Scientist: The binder covers a patch of the bacterial phosphatase NudJ where strands and loops present arginines and acidic groups among hydrophobic side chains.

The target sequence is: MSDRSYPSRPILAVSTAVIRAGKMLVAQRANPPGRGLYSLPGGLVEVGETLGEAAARELMEEVGVRAEPIGLVGARDIIGRDGEDRVERHFVVVTYAARWLAGEGELTPEASDIRWVDLDEMAGLATTDGLADVARAAFALARSAPGAA

The starting minibinder, 67 residues long, is: SEVDRLLAELKRQVDILVNGKFSPSEKWARFEEISEVYQKALRLADPEKRKFAVSVMQEAVKQMNVV

Backbone model:
């Protein structure tokens, strides 16, 4: 946590919206920051990894799932400033939509609950900000991709 | 009732977060307390009170940069 504070560079992260049969995989964050919120599985890109490699690694490590990327949802800037207008946090998060291949979702030290949800079910969960918009985009990508079923 | 007290406390803490000026670190410290109250409330809440708790929690989330 402190080694990601006041960074000298933006920190690159990836997350993956895994789609299976009209539902999206969400994981409940087990640890700060954001403990208790449902979000997409993901994490930091390690030096030497492509975005796709990092996404696959984080899916397996965090929730025990394999998925095939089908499109880019987008990227967002996460910038937080302290009371002296210094940049305390700076992340760039790239999000992919992916089609499920294997794994039901496993609890890990990083994920305290795993659910497969549609938009109605998601409305009953406390989630990270903007997750519903990501879900809508990911579902749309899944409907237009080969092998959607 | 106990769930009603927890929901009132949840709303109170979230209102403080929403209306205050806090650094990212301060916001996350407060969010951890909010999340604790939220989880306790969910264990006791019927479906209607659960919907209320979720809506209040989403107000707090808008103050946070979580992905």
């Amino acid at each position: 946590m402190s080694d990601r504070s006041y960074p000298s560079r933006p920190i690159l992260a990836v997350s993956t919206a895994v789609i299976r049969a009209g539902k999206m995989l969400v994981a409940q964050r087990a640890n700060p920051p954001g403990r208790g919120l449902y979000s997409l599985p993901g994490g930091l890109v390690e030096v030497g990894e492509t975005l796709g490699e990092a996404a696959a690694r984080e899916l397996m490590e965090e929730v025990g799932v394999r998925a095939e990327p089908i499109g880019l949802v987008g990227a967002r800037d996460i910038i937080g400033r302290d009371g002296e207008d210094r940049v305390e946090r700076h992340f760039v998060v790239v999000t992919y939509a992916a089609r499920w291949l294997a794994g039901e979702g496993e609890l890990t030290p990083e994920a305290s609950d795993i659910r497969w949800v549609d938009l109605d079910e998601m409305a009953g969960l406390a989630t990270t900000d903007g997750l519903a918009d990501v879900a809508r985009a990911a579902f749309a990508l899944a409907r237009s991709a080969p092998g959607a079923a | 009732s106990e769930v009603d007290r927890l929901l009132a406390e949840l709303k109170r803490q979230v209102d403080i977060l929403v209306n205050g000026k806090f650094s990212p670190s301060e916001k996350w410290a407060r969010f951890e307390e909010i999340s604790e109250v939220y989880q306790k409330a969910l264990r006791l809440a019927d479906p209607e009170k659960r919907k209320f708790a979720v809506s209040v929690m989403q107000e707090a989330v808008k103050q946070m940069n979580v992905v």

How do they meet?

Colleague: The binder uses its second and third helices and its C-terminal tail. All structures and outcomes here are computed, not measured by experiment. Each step is compared with the parent, meaning the best design so far.

Scientist: Binder P24, at the start of helix 2, rests against target G80, R81, E88 and R89, while V66 in the tail touches target T128. Are P24H and V66Q likely to reinforce the interaction?

Colleague: No, they likely undermine it severely, so the parent stays. The variant has no reliable placement from which to read contacts. Histidine may fit poorly where compact proline sits, or glutamine may spoil the tail's packing.

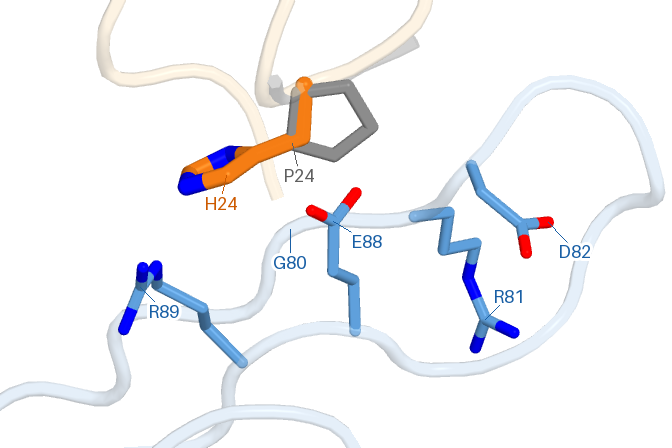
P24H beside target G80, R81, D82, E88 and R89, with the old side chain gray, the new one orange and target residues blue. Here and below, any dashes link polar atoms that lie close in one sampled model; the text goes by what most predictions agree on, which may be fewer bonds.

Scientist: Neither E36 in binder helix 2 nor F52 in helix 3 keeps a contact with the target. Would you tag E36D with F52Y as better, worse or a tie?

Colleague: Better, by a large predicted margin, and both carry forward. Binder D36 forms a salt bridge with target R35, and binder E32 adds a backbone hydrogen bond to that arginine. Y52 makes no lasting contact. The shorter acid plausibly positions its charge better, though neither substitution is tested alone.

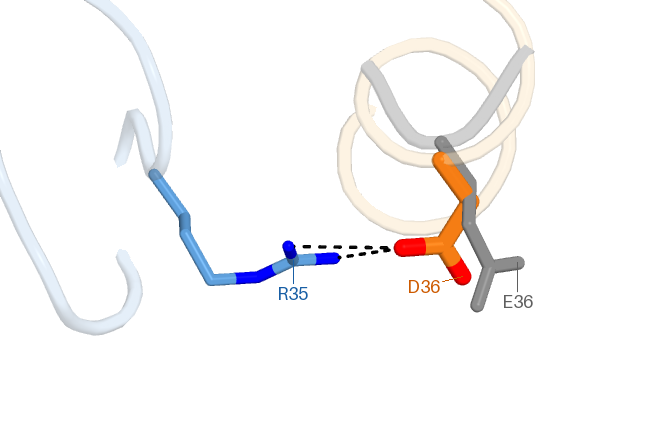
E36D beside target R35.

Scientist: Binder F31 in helix 2 lies against target G34 and L37. The terminal V67 touches target I78 and V93 and has a backbone hydrogen bond to target R29. If built, would a variant with F31D and V67Q beat the parent?

Colleague: Probably not; it is predicted to fall far short and is dropped. No dependable bound arrangement emerges. Both substitutions put polar groups where hydrophobic side chains meet, which probably makes shedding water costly.

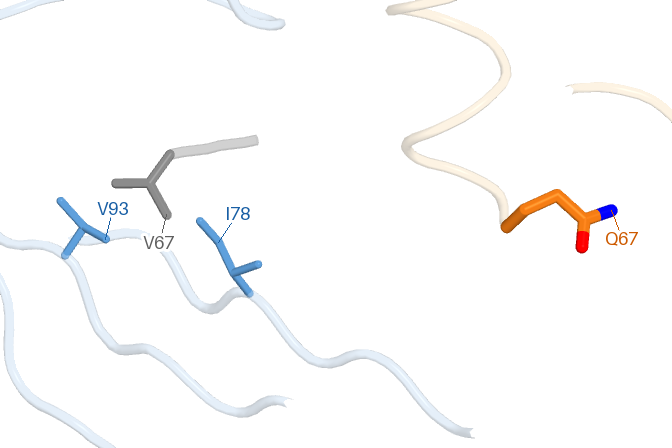
V67Q near target I78 and V93, with the variant laid onto the parent's pose.

Scientist: Binder W28 in helix 2 leans on target P33 and R89. Would binding suffer with W28D?

Colleague: No, predicted binding improves greatly, and D28 joins the parent. It still touches target P33 and now forms a salt bridge with R89. Binder E32 gains packing against target R35, and binder V66 against target P33. Complementing the arginine's charge seems worth more than covering it with a large ring.

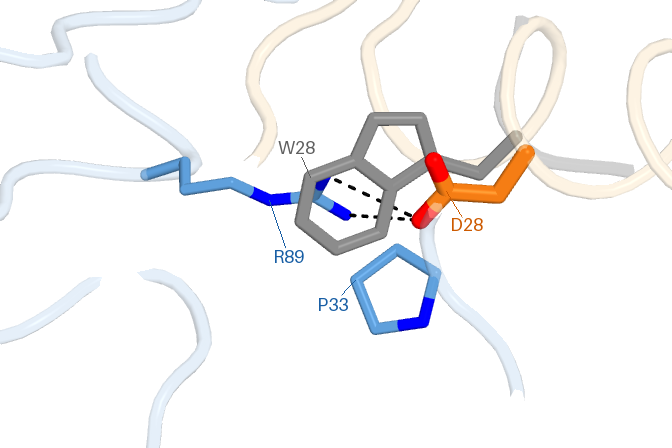
W28D beside target P33 and R89.

Scientist: Binder E32, one turn along, touches target P32 and R35, holding the latter by a salt bridge and a backbone hydrogen bond. True or false: E32F would outperform the parent.

Colleague: False, it is expected to underperform, so glutamate stays. Phenylalanine retains the packing and backbone bond but cannot pair with a charge. Binder D36 also loses its salt bridge, so the likely cost is leaving target R35 without either acidic partner.

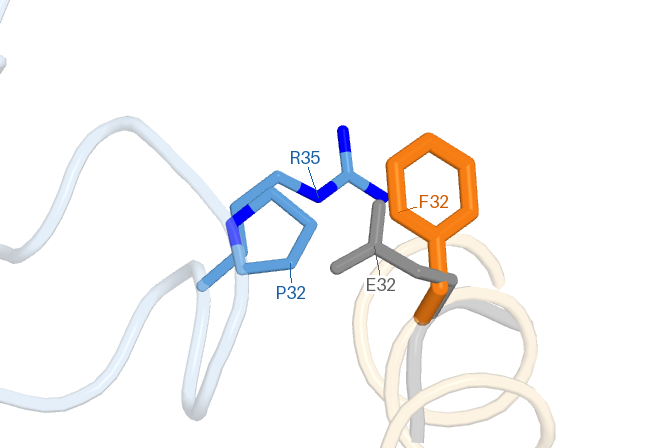
E32F beside target P32 and R35.

Scientist: Binder V61 in helix 3 contacts target L37, T128 and D129. N65 in the tail touches target G80 and hydrogen-bonds with I79 and R89. Would V61A and N65P be worth keeping?

Colleague: Yes, modelled binding improves, and both are kept. A61 touches only target L37, while P65 settles on target I78. Binder K62 now reaches target D129, and binder V66 gains packing on target T128 and a backbone hydrogen bond to R76. A smaller side chain and a stiffer tail may together seat this end better.

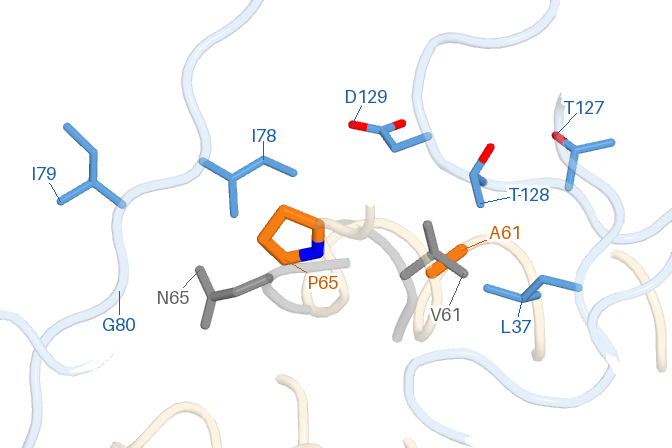
V61A and N65P among target L37, I78, I79, G80, T127, T128 and D129.

Scientist: Binder V67 now sits against target A13, G43 and F91, with its backbone bond to R29. Is V67T likely to strengthen the interaction?

Colleague: No, it likely leaves it as is, and valine stays. Threonine keeps the backbone bond and the contacts with target A13 and F91, trading G43 for V93. Its similar branched shape probably explains the tolerance.

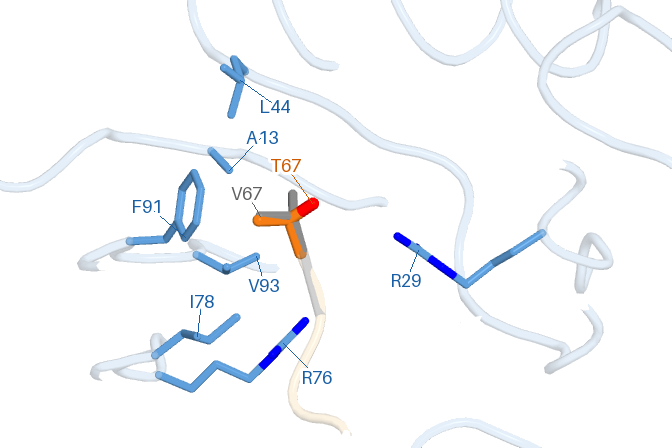
V67T among target A13, R29, L44, R76, I78, F91 and V93.

Scientist: Binder F31 covers target G34 and L37, and V54 in helix 3 meets target G124 and L125. Is F31R with V54I better, worse or a tie?

Colleague: Worse, by a wide computed margin, so neither is kept. R31 finds no stable partner, although I54 retains valine's contacts and adds target A126. Binder A61 also loses target L37. Uncovering that leucine is a plausible cause, consistent with the F31D variant, but both results involve a second substitution.

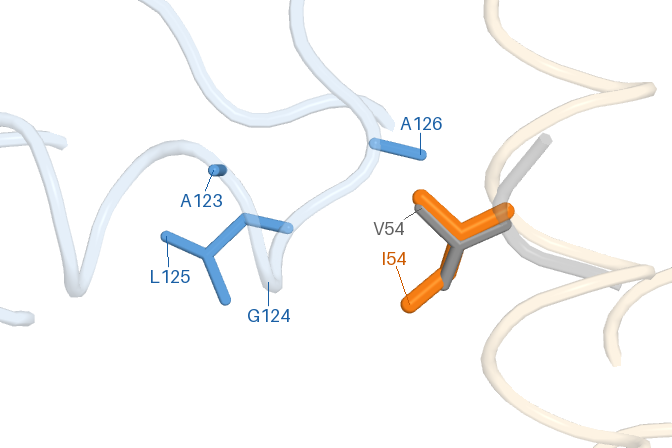
V54I beside target A123, G124, L125 and A126.

Scientist: Binder F22, in the loop before helix 2, grazes target R81, and K62 in helix 3 rests on target D129. Would a variant with F22Y and K62S bind better than the parent?

Colleague: Probably not; they are predicted to be even, and the parent stands. Y22 has no persistent contact, and S62 only brushes target D129. Neither original side chain appears to contribute much.

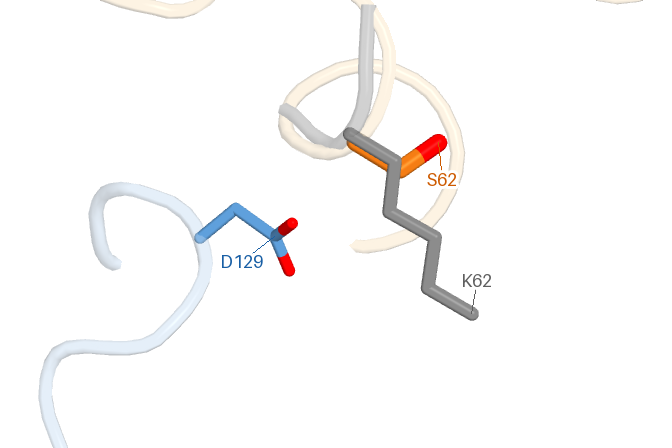
K62S beside target D129.

Scientist: Binder S35 in helix 2 touches target R35 and hydrogen-bonds to its backbone. Would S35Y hurt binding?

Colleague: No, it is expected to hold steady, and serine remains. Tyrosine hydrogen-bonds to target Q28 and lies against G36, but target R35 loses its salt bridge with binder D36 and its backbone bond with binder E32. The gains and losses may cancel.

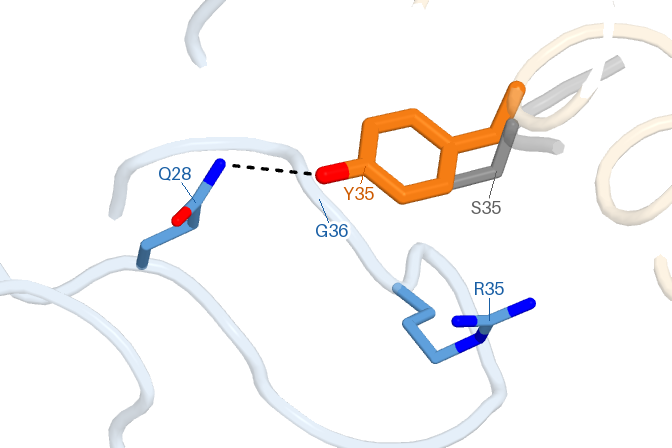
S35Y beside target Q28, R35 and G36.

Scientist: Now pair S35L, at that same serine, with V66F. Binder V66 touches target R29, P33 and T128 and has a backbone bond to R76. True or false: this pair would outperform the parent.

Colleague: False, it is predicted to underperform and is set aside. L35 contacts target R35 and G36. F66 keeps the backbone bond and touches target P33, G34, L37 and T128, while binder V67 loses target A13 and G43. The ring may displace the tail's tip, though losing serine's hydrogen bond could also matter.

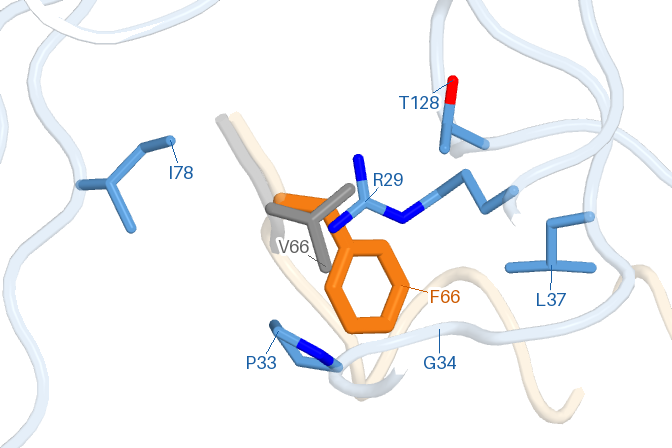
V66F among target R29, P33, G34, L37, I78 and T128.

Scientist: Binder M57 in helix 3 only skims target L37 and A126. Would M57Q be worth adopting?

Colleague: Not especially; predicted binding barely changes, so methionine stays. Glutamine packs against target A126, while binder Q58 loses a hydrogen bond to target T127. This lightly engaged position seems able to accept a polar side chain.

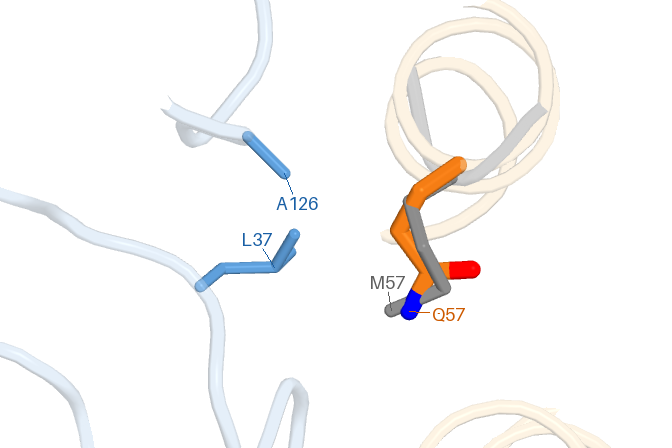
M57Q beside target L37 and A126.

Scientist: Binder Q58 in helix 3 hydrogen-bonds to the backbone and side chain of target T127, and binder S35 to the backbone of target R35. Are S35Y and Q58N together likely to reinforce the interaction?

Colleague: No, it is likely unchanged, and the parent stays. Y35 again reaches target Q28 as bonds to target R35 are lost. N58 bonds to the backbone of target L125 and T127, so the shorter amide apparently finds comparable partners.

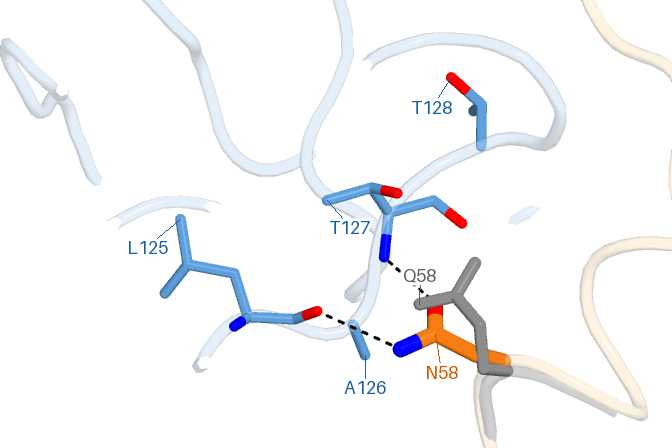
Q58N beside target L125, A126, T127 and T128.

Scientist: Q58I puts a hydrocarbon side chain in place of that amide beside target T127. Better, worse or tie?

Colleague: A predicted tie, so glutamine remains. Isoleucine makes only glancing contact with target L125, A126 and T127. The glutamine's hydrogen bonds may bring little net benefit, perhaps because water can satisfy the same groups.

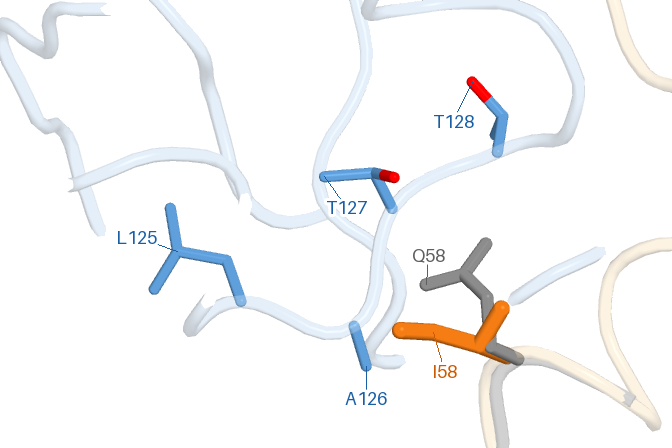
Q58I beside target L125, A126, T127 and T128.

Scientist: Binder Q39 in helix 2 lightly contacts target Q28 and G36, and binder K62 lies against target D129. Assuming Q39T and K62N were built together, would they beat the parent?

Colleague: Probably not; the two designs are modelled as even, and neither substitution is kept. T39 has no regular partner, while N62 still touches target D129. As with serine there, the result suggests that lysine's positive charge is dispensable.

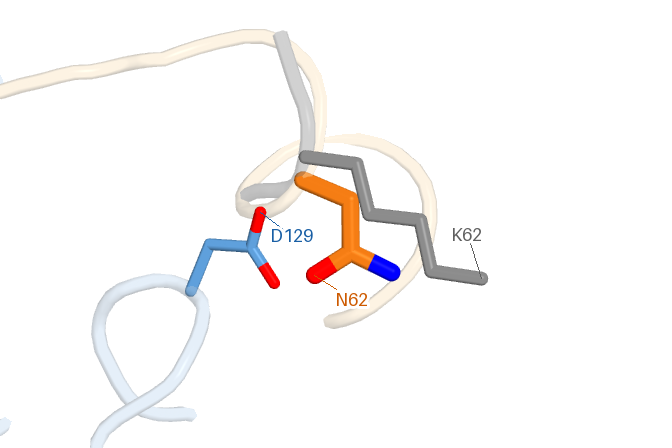
K62N beside target D129.

Scientist: Binder D36 forms a salt bridge with target R35, and binder A61 touches target L37. Would binding suffer with D36N and A61P?

Colleague: Yes, predicted binding suffers badly, and the parent stays. N36 offers target R35 only a hydrogen bond, P61 just grazes target D129, and binder V66 loses its backbone bond to target R76. Proline lacks the amide hydrogen a helix needs, so it may distort helix 3 and shift the tail. The lost charge may contribute, although the S35Y variants lose that salt bridge and still tie.

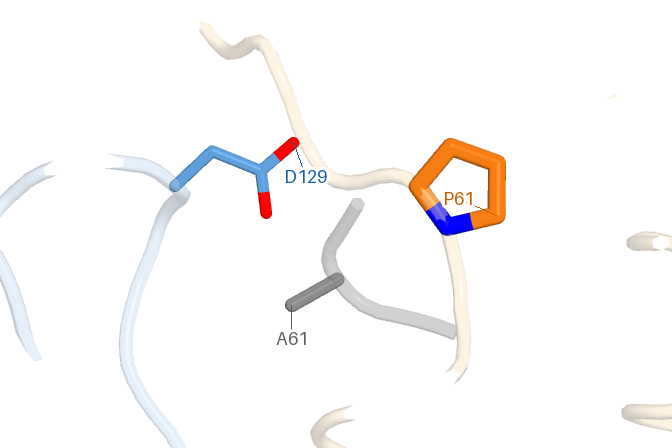
A61P near target D129, with the parent laid onto the variant's pose.

Scientist: Which design comes out best overall?

Colleague: The one carrying W28D, E36D, F52Y, V61A and N65P. It is predicted to bind far better than the start, with a confidently modelled interface.

Its sequence is: SEVDRLLAELKRQVDILVNGKFSPSEKDARFEEISDVYQKALRLADPEKRKYAVSVMQEAAKQMPVV

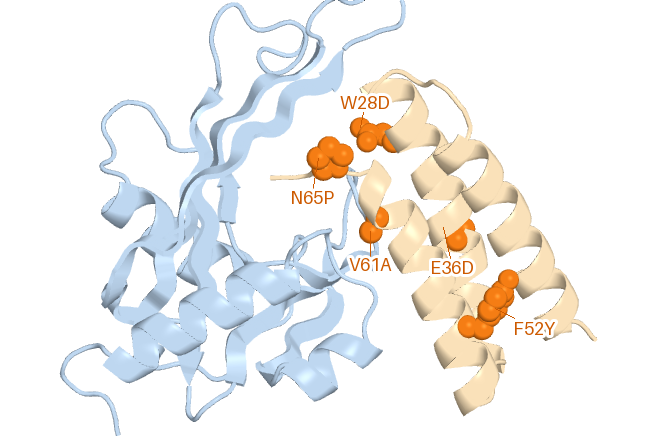
The whole final complex, with the target pale blue, the binder pale orange and side chains that differ from the start as orange spheres.

Scientist: What does this target want from a binder?

Colleague: The predictions favor acids along helix 2 facing the target's arginines: binder D28 for target R89, and binder E32 and D36 for target R35. Single substitutions support positions 28 and 32, where an acid beats the aromatic alternative. Paired substitutions suggest keeping compact P24 and hydrophobic F31 in the binder, the latter over target G34 and L37. They also favor small A61 followed by a tail of P65, V66 and V67, whose last position accepts threonine too.

Binder positions 22, 39, 57, 58 and 62 tolerate the replacements tried, as position 35 does tyrosine, without predicted gain. The predictions argue against charge at binder position 31, proline at 61, and glutamine or a bulky ring in place of the tail's valines, though each of those warnings rests on variants with two substitutions.